The target is a secreted protein from Streptomyces, with the sequence: MRVELIQRAANVLFEVPDDVHEEIITLITAVAEDPMAQVPGVAAAFGDWCWLVYTTRGDVIEVLDAGCAR

The starting binder is a nanobody, numbered sequentially along its chain: EVQLVESGGGVVQPGRSLRLSCAASGFTLSRYAMSWVRQAPGKGLEWIGDIDTDGTTDYNPSLKSLVTISRDDSTNTLYLQMNSLRAEDTAIYYCAKSYRGTGRIADLWGKGTLVTVSS

Computed backbone of the complex, before any changes:
Amino acid sequence: MRVELIQRAANVLFEVPDDVHEEIITLITAVAEDPMAQVPGVAAAFGDWCWLVYTTRGDVIEVLDAGCAR
Amino acid sequence: EVQLVESGGGVVQPGRSLRLSCAASGFTLSRYAMSWVRQAPGKGLEWIGDIDTDGTTDYNPSLKSLVTISRDDSTNTLYLQMNSLRAEDTAIYYCAKSYRGTGRIADLWGKGTLVTVSS
Repeated sequence: MRVELIQRAANVLFEVPDDVHEEIITLITAVAEDPMAQVPGVAAAFGDWCWLVYTTRGDVIEVLDAGCAR
Repeated sequence: EVQLVESGGGVVQPGRSLRLSCAASGFTLSRYAMSWVRQAPGKGLEWIGDIDTDGTTDYNPSLKSLVTISRDDSTNTLYLQMNSLRAEDTAIYYCAKSYRGTGRIADLWGKGTLVTVSS
């Protein structure tokens, strides 16, 4: 799956500390590689501290938002 | 209609315990991994833990000693037991349903129930 981030999600990724950035990237990668994560409509994915909101459109995972509980 | 409704929130004193409920309708709760997440004021979502279809639980390492997830299949209800509550546990608590597989991927969540830990 290809990954696209809308501007809001891209901004989060560039603003967060390195450890948060790494967890968000790991989570995006896990979603892109797992066929079970290809949900019709809007879905959420959770790491221990971080989260994504995303949708699946064809072969693209579109990341709509991301963040961290810290 | 497929729906999750959280309840049991309110104001509690520090050090107390609280059990939250999540009533599922329109689907059989035990056919899906189910999770609890929370959002403290001004913060992002924090994954608390999940319970798999076979009843196996997994928890955020930072919360593991403080929380227990269970479910009652006869009432189609998910529970979160929280102990030794602290001010930082003040949050809106949501239950979430998996699409498939792990409780880390959700396609449905409720409106939440507010827990305020205050003296």

All structures and changes in binding described here are predicted by computation, not measured.

Benchmarked against the starting design, the first reference, the A106V variant ranks far higher for predicted binding. In the binder's CDR3 loop, A106 forms a backbone-to-backbone hydrogen bond with target A44. Valine keeps this bond and also packs against A44, suggesting that its branched side chain fills space that alanine leaves empty. This variant becomes the reference.

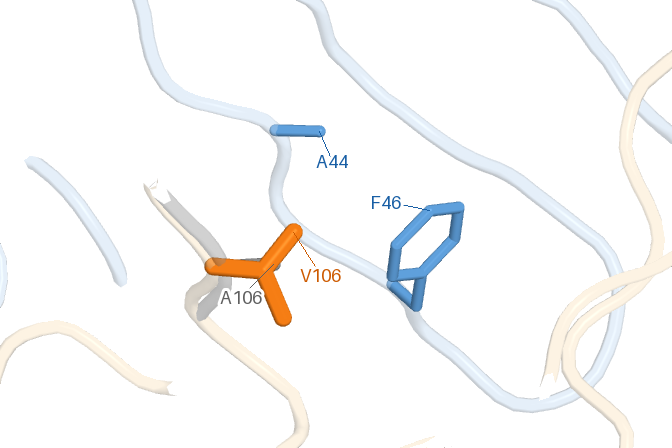
A106V beside target A44 and F46, with the old side chain gray, the new one orange and target residues blue. Only one of the repeated predictions is pictured each time, with dashes for its possible hydrogen bonds; the discussion ignores those that don't recur across predictions.

The predicted binding outcome for Y99V with V106T, both in CDR3, is a large loss relative to the reference. Y99 lies against target V39 and P40, whereas the shorter valine reaches only V39. T106 retains the backbone bond, trades packing on target A44 for another hydrogen bond to it, and touches target F46. Reduced nonpolar contact at either position could be responsible.

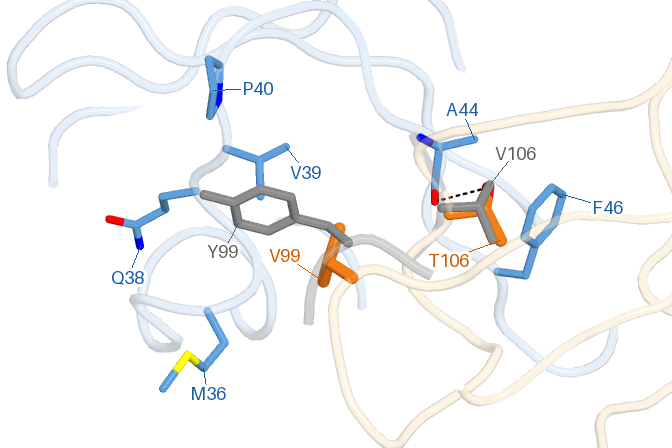
V106T and Y99V with target M36, Q38, V39, P40, A44 and F46.

The CDR3 variant combining Y99M, R104E and D107E is classified as strongly affinity-reducing in the prediction. In the reference, R104 hydrogen-bonds to the backbone of target F46 and G47 and forms a salt bridge with target D48, while D107 only grazes target V39 and V42. Glutamate at 104 might repel D48, but the variant cannot be placed reliably on the target, so the cause is uncertain.

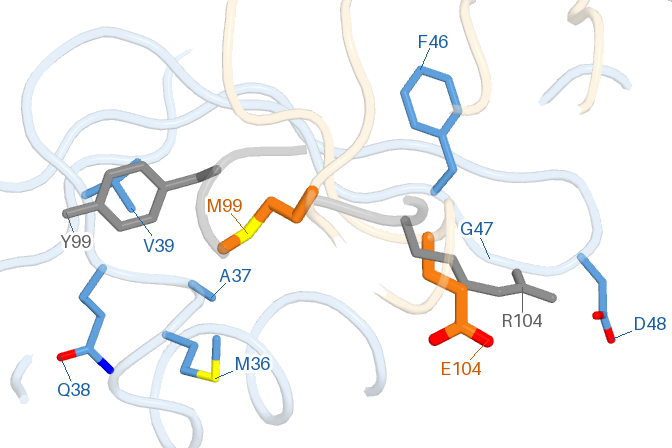
R104E and Y99M with target M36 to V39 and F46 to D48.

Against the reference, the variant carrying R100Y, G101A and R104E ranks far lower for predicted binding. Before mutation, CDR3 residue R100 rests on target M36, which G101 only brushes. No dependable bound structure emerges. The charge reversal near target D48 is again a plausible contributor, though it is not isolated.

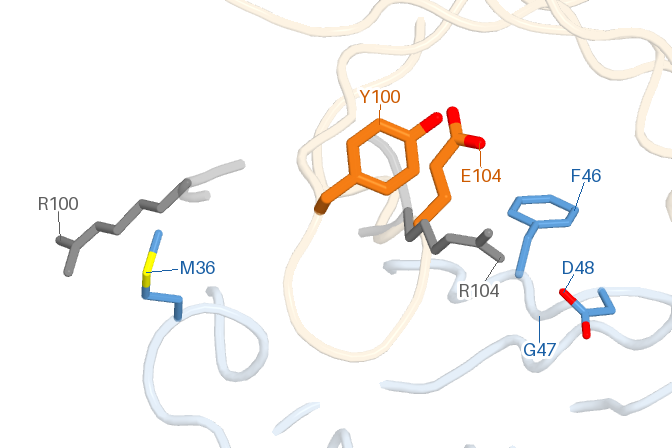
R104E and R100Y with target M36, F46, G47 and D48.

For R104L alone, the computed binding outcome is a large loss against the reference. Leucine cannot form the salt bridge with target D48, and the binder's placement becomes uncertain. The loop, as arranged in this reference, appears to depend on arginine's polar contacts.

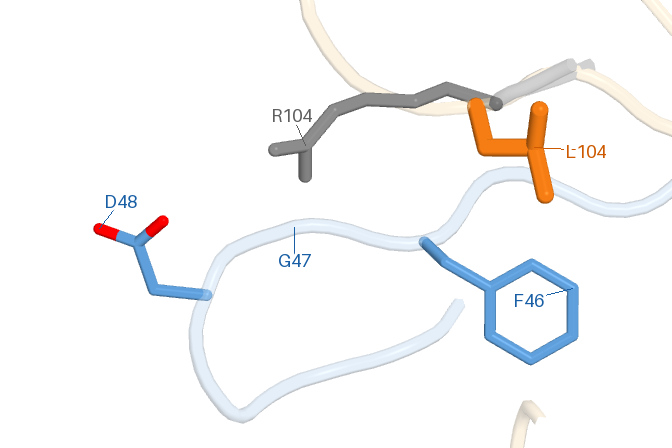
R104L with target F46, G47 and D48.

Y99F with G103V is classified as affinity-enhancing in the model. G103 in CDR3 has no stable contact, whereas valine packs against target L27. F99 keeps target V39 and exchanges P40 for M36.

The binder also shifts. T102 gains packing with target A30 and a hydrogen bond from its backbone to target D34, and V106 reaches target F46. Framework residues E46, N60 and S62 release target A69, D48 and W49, respectively. A new hydrophobic anchor at 103 may favor this arrangement, although the mutations are not separated here. Both enter the reference.

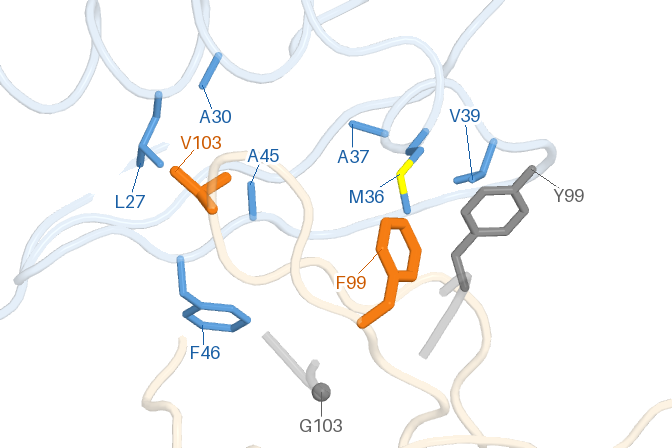
Y99F and G103V with target L27, A30, M36, V39 and F46, the old binder superimposed on the new pose.

Compared with the new reference, the R100G, T102I and V106E variant ranks far lower for predicted binding. R100 has only marginal contact with target M36, but T102 engages target A30 and D34, and V106 sits against target A44 and F46. Placing a carboxylate on that nonpolar patch is probably costly, though there is no reliable complex to confirm it.

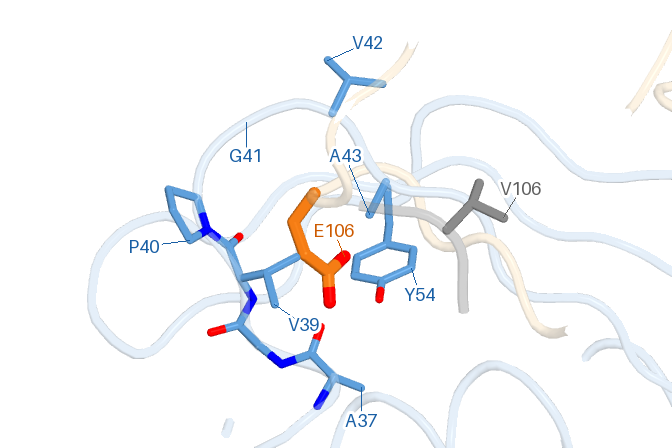
V106E with target A37 to A43 and Y54, the variant superimposed on the earlier design's pose.

The expected binding outcome for R104T with D107M, relative to the reference, is a loss. In the shifted arrangement, R104 packs against target F46 and no longer pairs with target D48. Threonine preserves the backbone bond to F46 but loses the packing, while M107 touches target V39 as aspartate does. Binder F99 also loses target V39, and T102 its bond to target D34, so the cost may be spread along the loop.

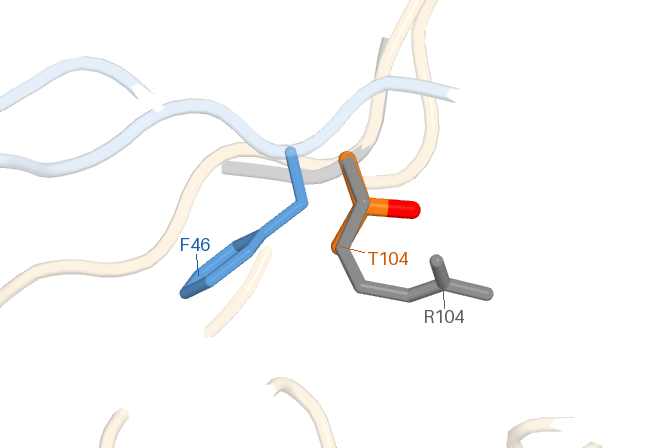
R104T beside target F46.

The prediction classifies F99S with R104F as strongly affinity-reducing. Serine is probably too small to replace the ring lying against target M36 and V39, and a rigid ring at 104 may fit poorly beside target F46. The variant has no trustworthy bound structure, so neither explanation can be checked.

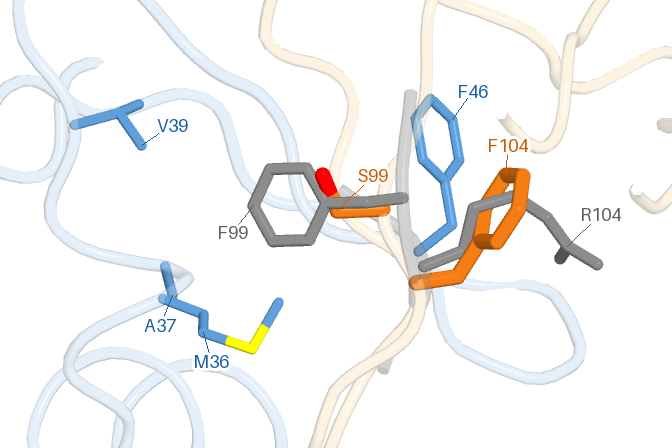
R104F and F99S with target M36, A37, V39 and F46.

Benchmarked against the reference, T102K ranks about equally for predicted binding. Lysine keeps the contact with target A30 and the backbone bond to target D34, adding packing on D34 and a salt bridge with target E33. These additions bring no evident benefit, perhaps because ordering and desolvating a flexible, charged side chain offsets them. The reference is unchanged.

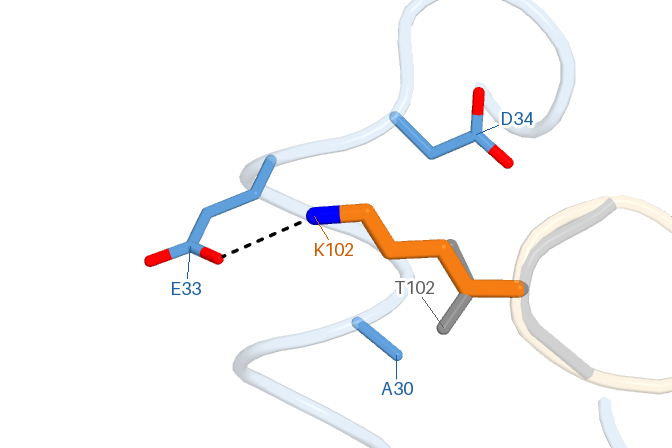
T102K with target A30, E33 and D34.

With the reference as the point of comparison, the modelled binding outcome for V103D is a large loss. Aspartate gives up target L27 and finds no stable partner. The binder shifts, regaining earlier contacts with target A69, P40 and M36, while T102 loses target A30 and D34 and V106 loses target F46. This supports the inference that a nonpolar residue at 103 holds the loop against the target helix bearing L27.

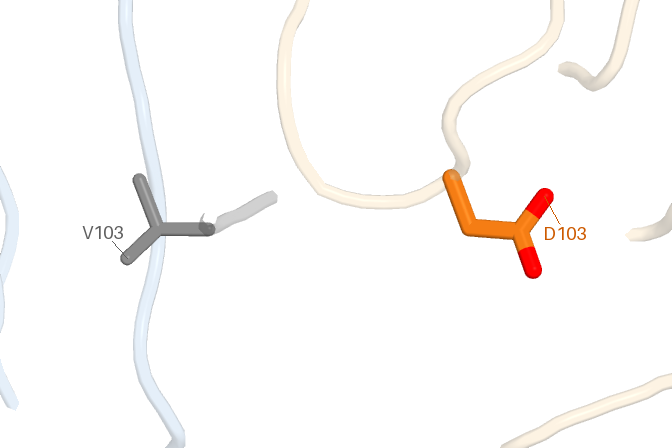
V103D, with the old binder superimposed on the new pose and no target residue close enough to draw.

F99Y is classified as roughly affinity-neutral in the prediction. The ring stays on target M36 and leaves target V39 to pack against and hydrogen-bond with target D34. Binder D107 gains target A43, but T102 loses its bond to D34. These exchanges appear to cancel, and the reference keeps F99.

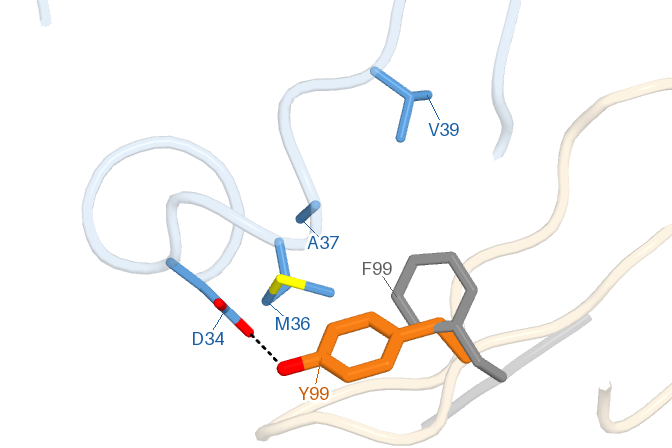
F99Y with target D34, M36, A37 and V39.

Set against the reference, the variant combining F99Y, T102K and R104L ranks higher for predicted binding. Y99 packs against target D34 and M36 and hydrogen-bonds to D34 and the backbone of target A37. L104 keeps both the backbone bond and the packing with target F46, whereas K102, unlike threonine, makes no persistent contact.

Leucine plausibly suits position 104 now that its partner is an aromatic ring, whereas the earlier R104L variant sacrifices a salt bridge. F99Y and T102K are each about neutral alone, but R104L is not tested singly in this background, so the gain belongs to the combination. This variant becomes the reference.

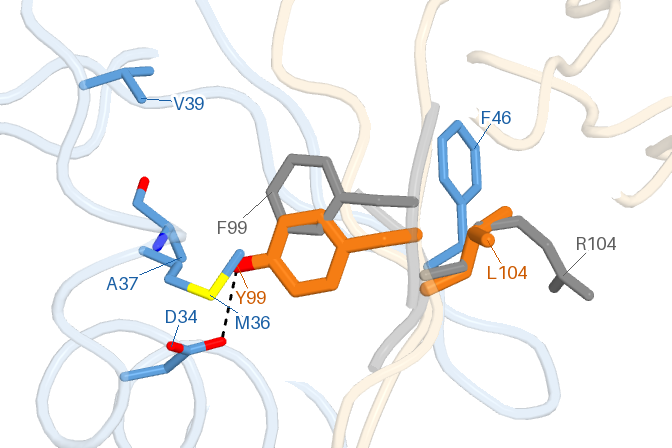
F99Y and R104L with target D34, M36, A37, V39 and F46.

The computed binding outcome for V106F is a large loss against this reference. Phenylalanine retains valine's backbone bond and its packing with target A44 and F46, while binder Y99 loses packing with target D34. The contacts do not explain so large an effect, although the ring may be too bulky for the site.

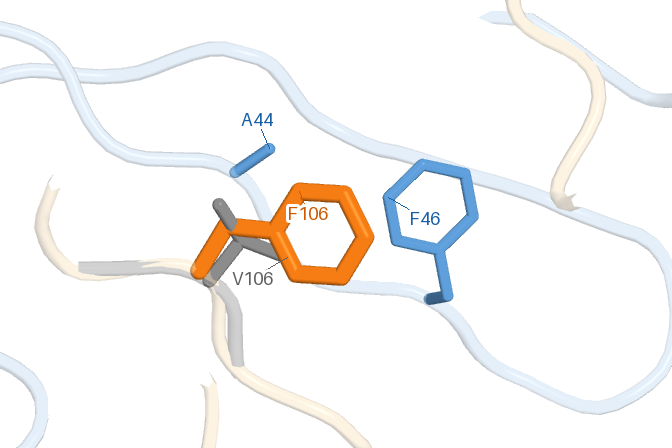
V106F with target A44 and F46.

Together, L104Q, V106W and D107A are classified as strongly affinity-reducing in the model. They put a polar group beside target F46, a large ring where valine meets target A44 and F46, and a shorter side chain by target V39. Crowding at 106 would agree with the V106F result, but the bound arrangement is too uncertain to assign a cause.

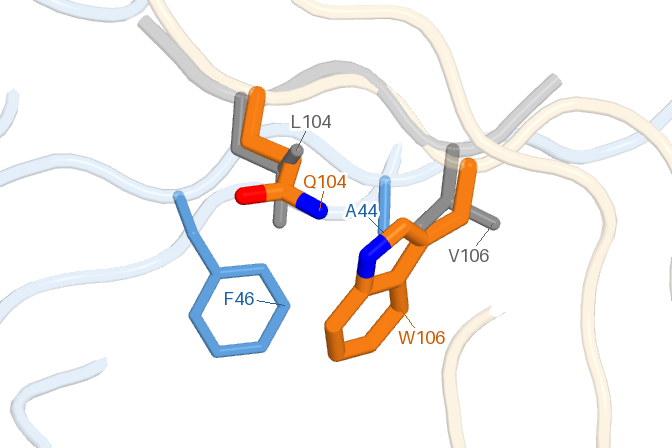
V106W and L104Q with target A44 and F46.

Relative to the reference, the L104R and V106A variant ranks lower for predicted binding. Both restored starting residues keep their backbone bonds, to target F46 and A44 respectively, but lose their packing. This suggests that nonpolar side-chain contact adds to what backbone pairing provides.

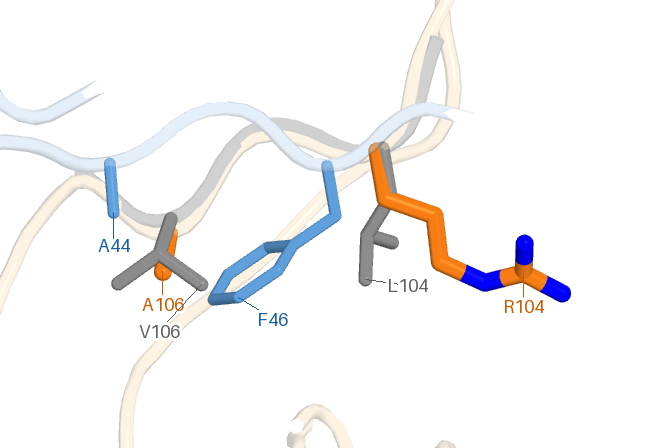
V106A and L104R with target A44 and F46.

The best design overall carries T102K, G103V, R104L and A106V, with position 99 returned to tyrosine. It ranks far above the starting design for predicted binding, and its interface is modelled with confidence. Its sequence is: EVQLVESGGGVVQPGRSLRLSCAASGFTLSRYAMSWVRQAPGKGLEWIGDIDTDGTTDYNPSLKSLVTISRDDSTNTLYLQMNSLRAEDTAIYYCAKSYRGKVLIVDLWGKGTLVTVSS

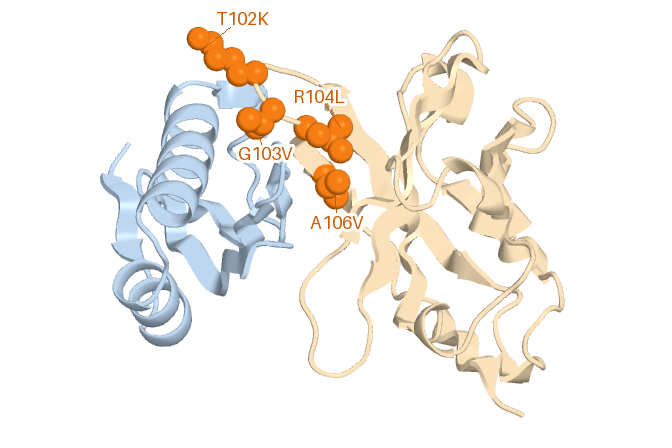
The whole final complex, with the target pale blue, the binder pale orange and side chains that differ from the start as orange spheres.

The predictions favor a binder whose CDR3 pairs its backbone, at 104 and 106, with the target strand spanning A44 to F46 and covers that strand with nonpolar side chains. Binder I105 contacts target A37 and A45, framework V37, L45 and W47 surround target F46, and framework W109 meets target V42 and A44, although none of these binder positions is varied.

Valine is favored at binder position 106, against target A44 and F46, and at 103, against target L27 and A30. Position 99 suits an aromatic ring near target M36, with tyrosine and phenylalanine about equal. The preference at 104 appears to depend on the pose: arginine while it reaches target D48, and leucine, in combination with Y99 and K102, once it lies on target F46. A salt bridge from 102 offers little alone.

The predictions disfavor aspartate at 103 and either alanine or a bulky ring at 106. Less certainly, because they appear only alongside other mutations, small residues at 99, glutamate at 104 and polar or charged residues at 106 are also best avoided.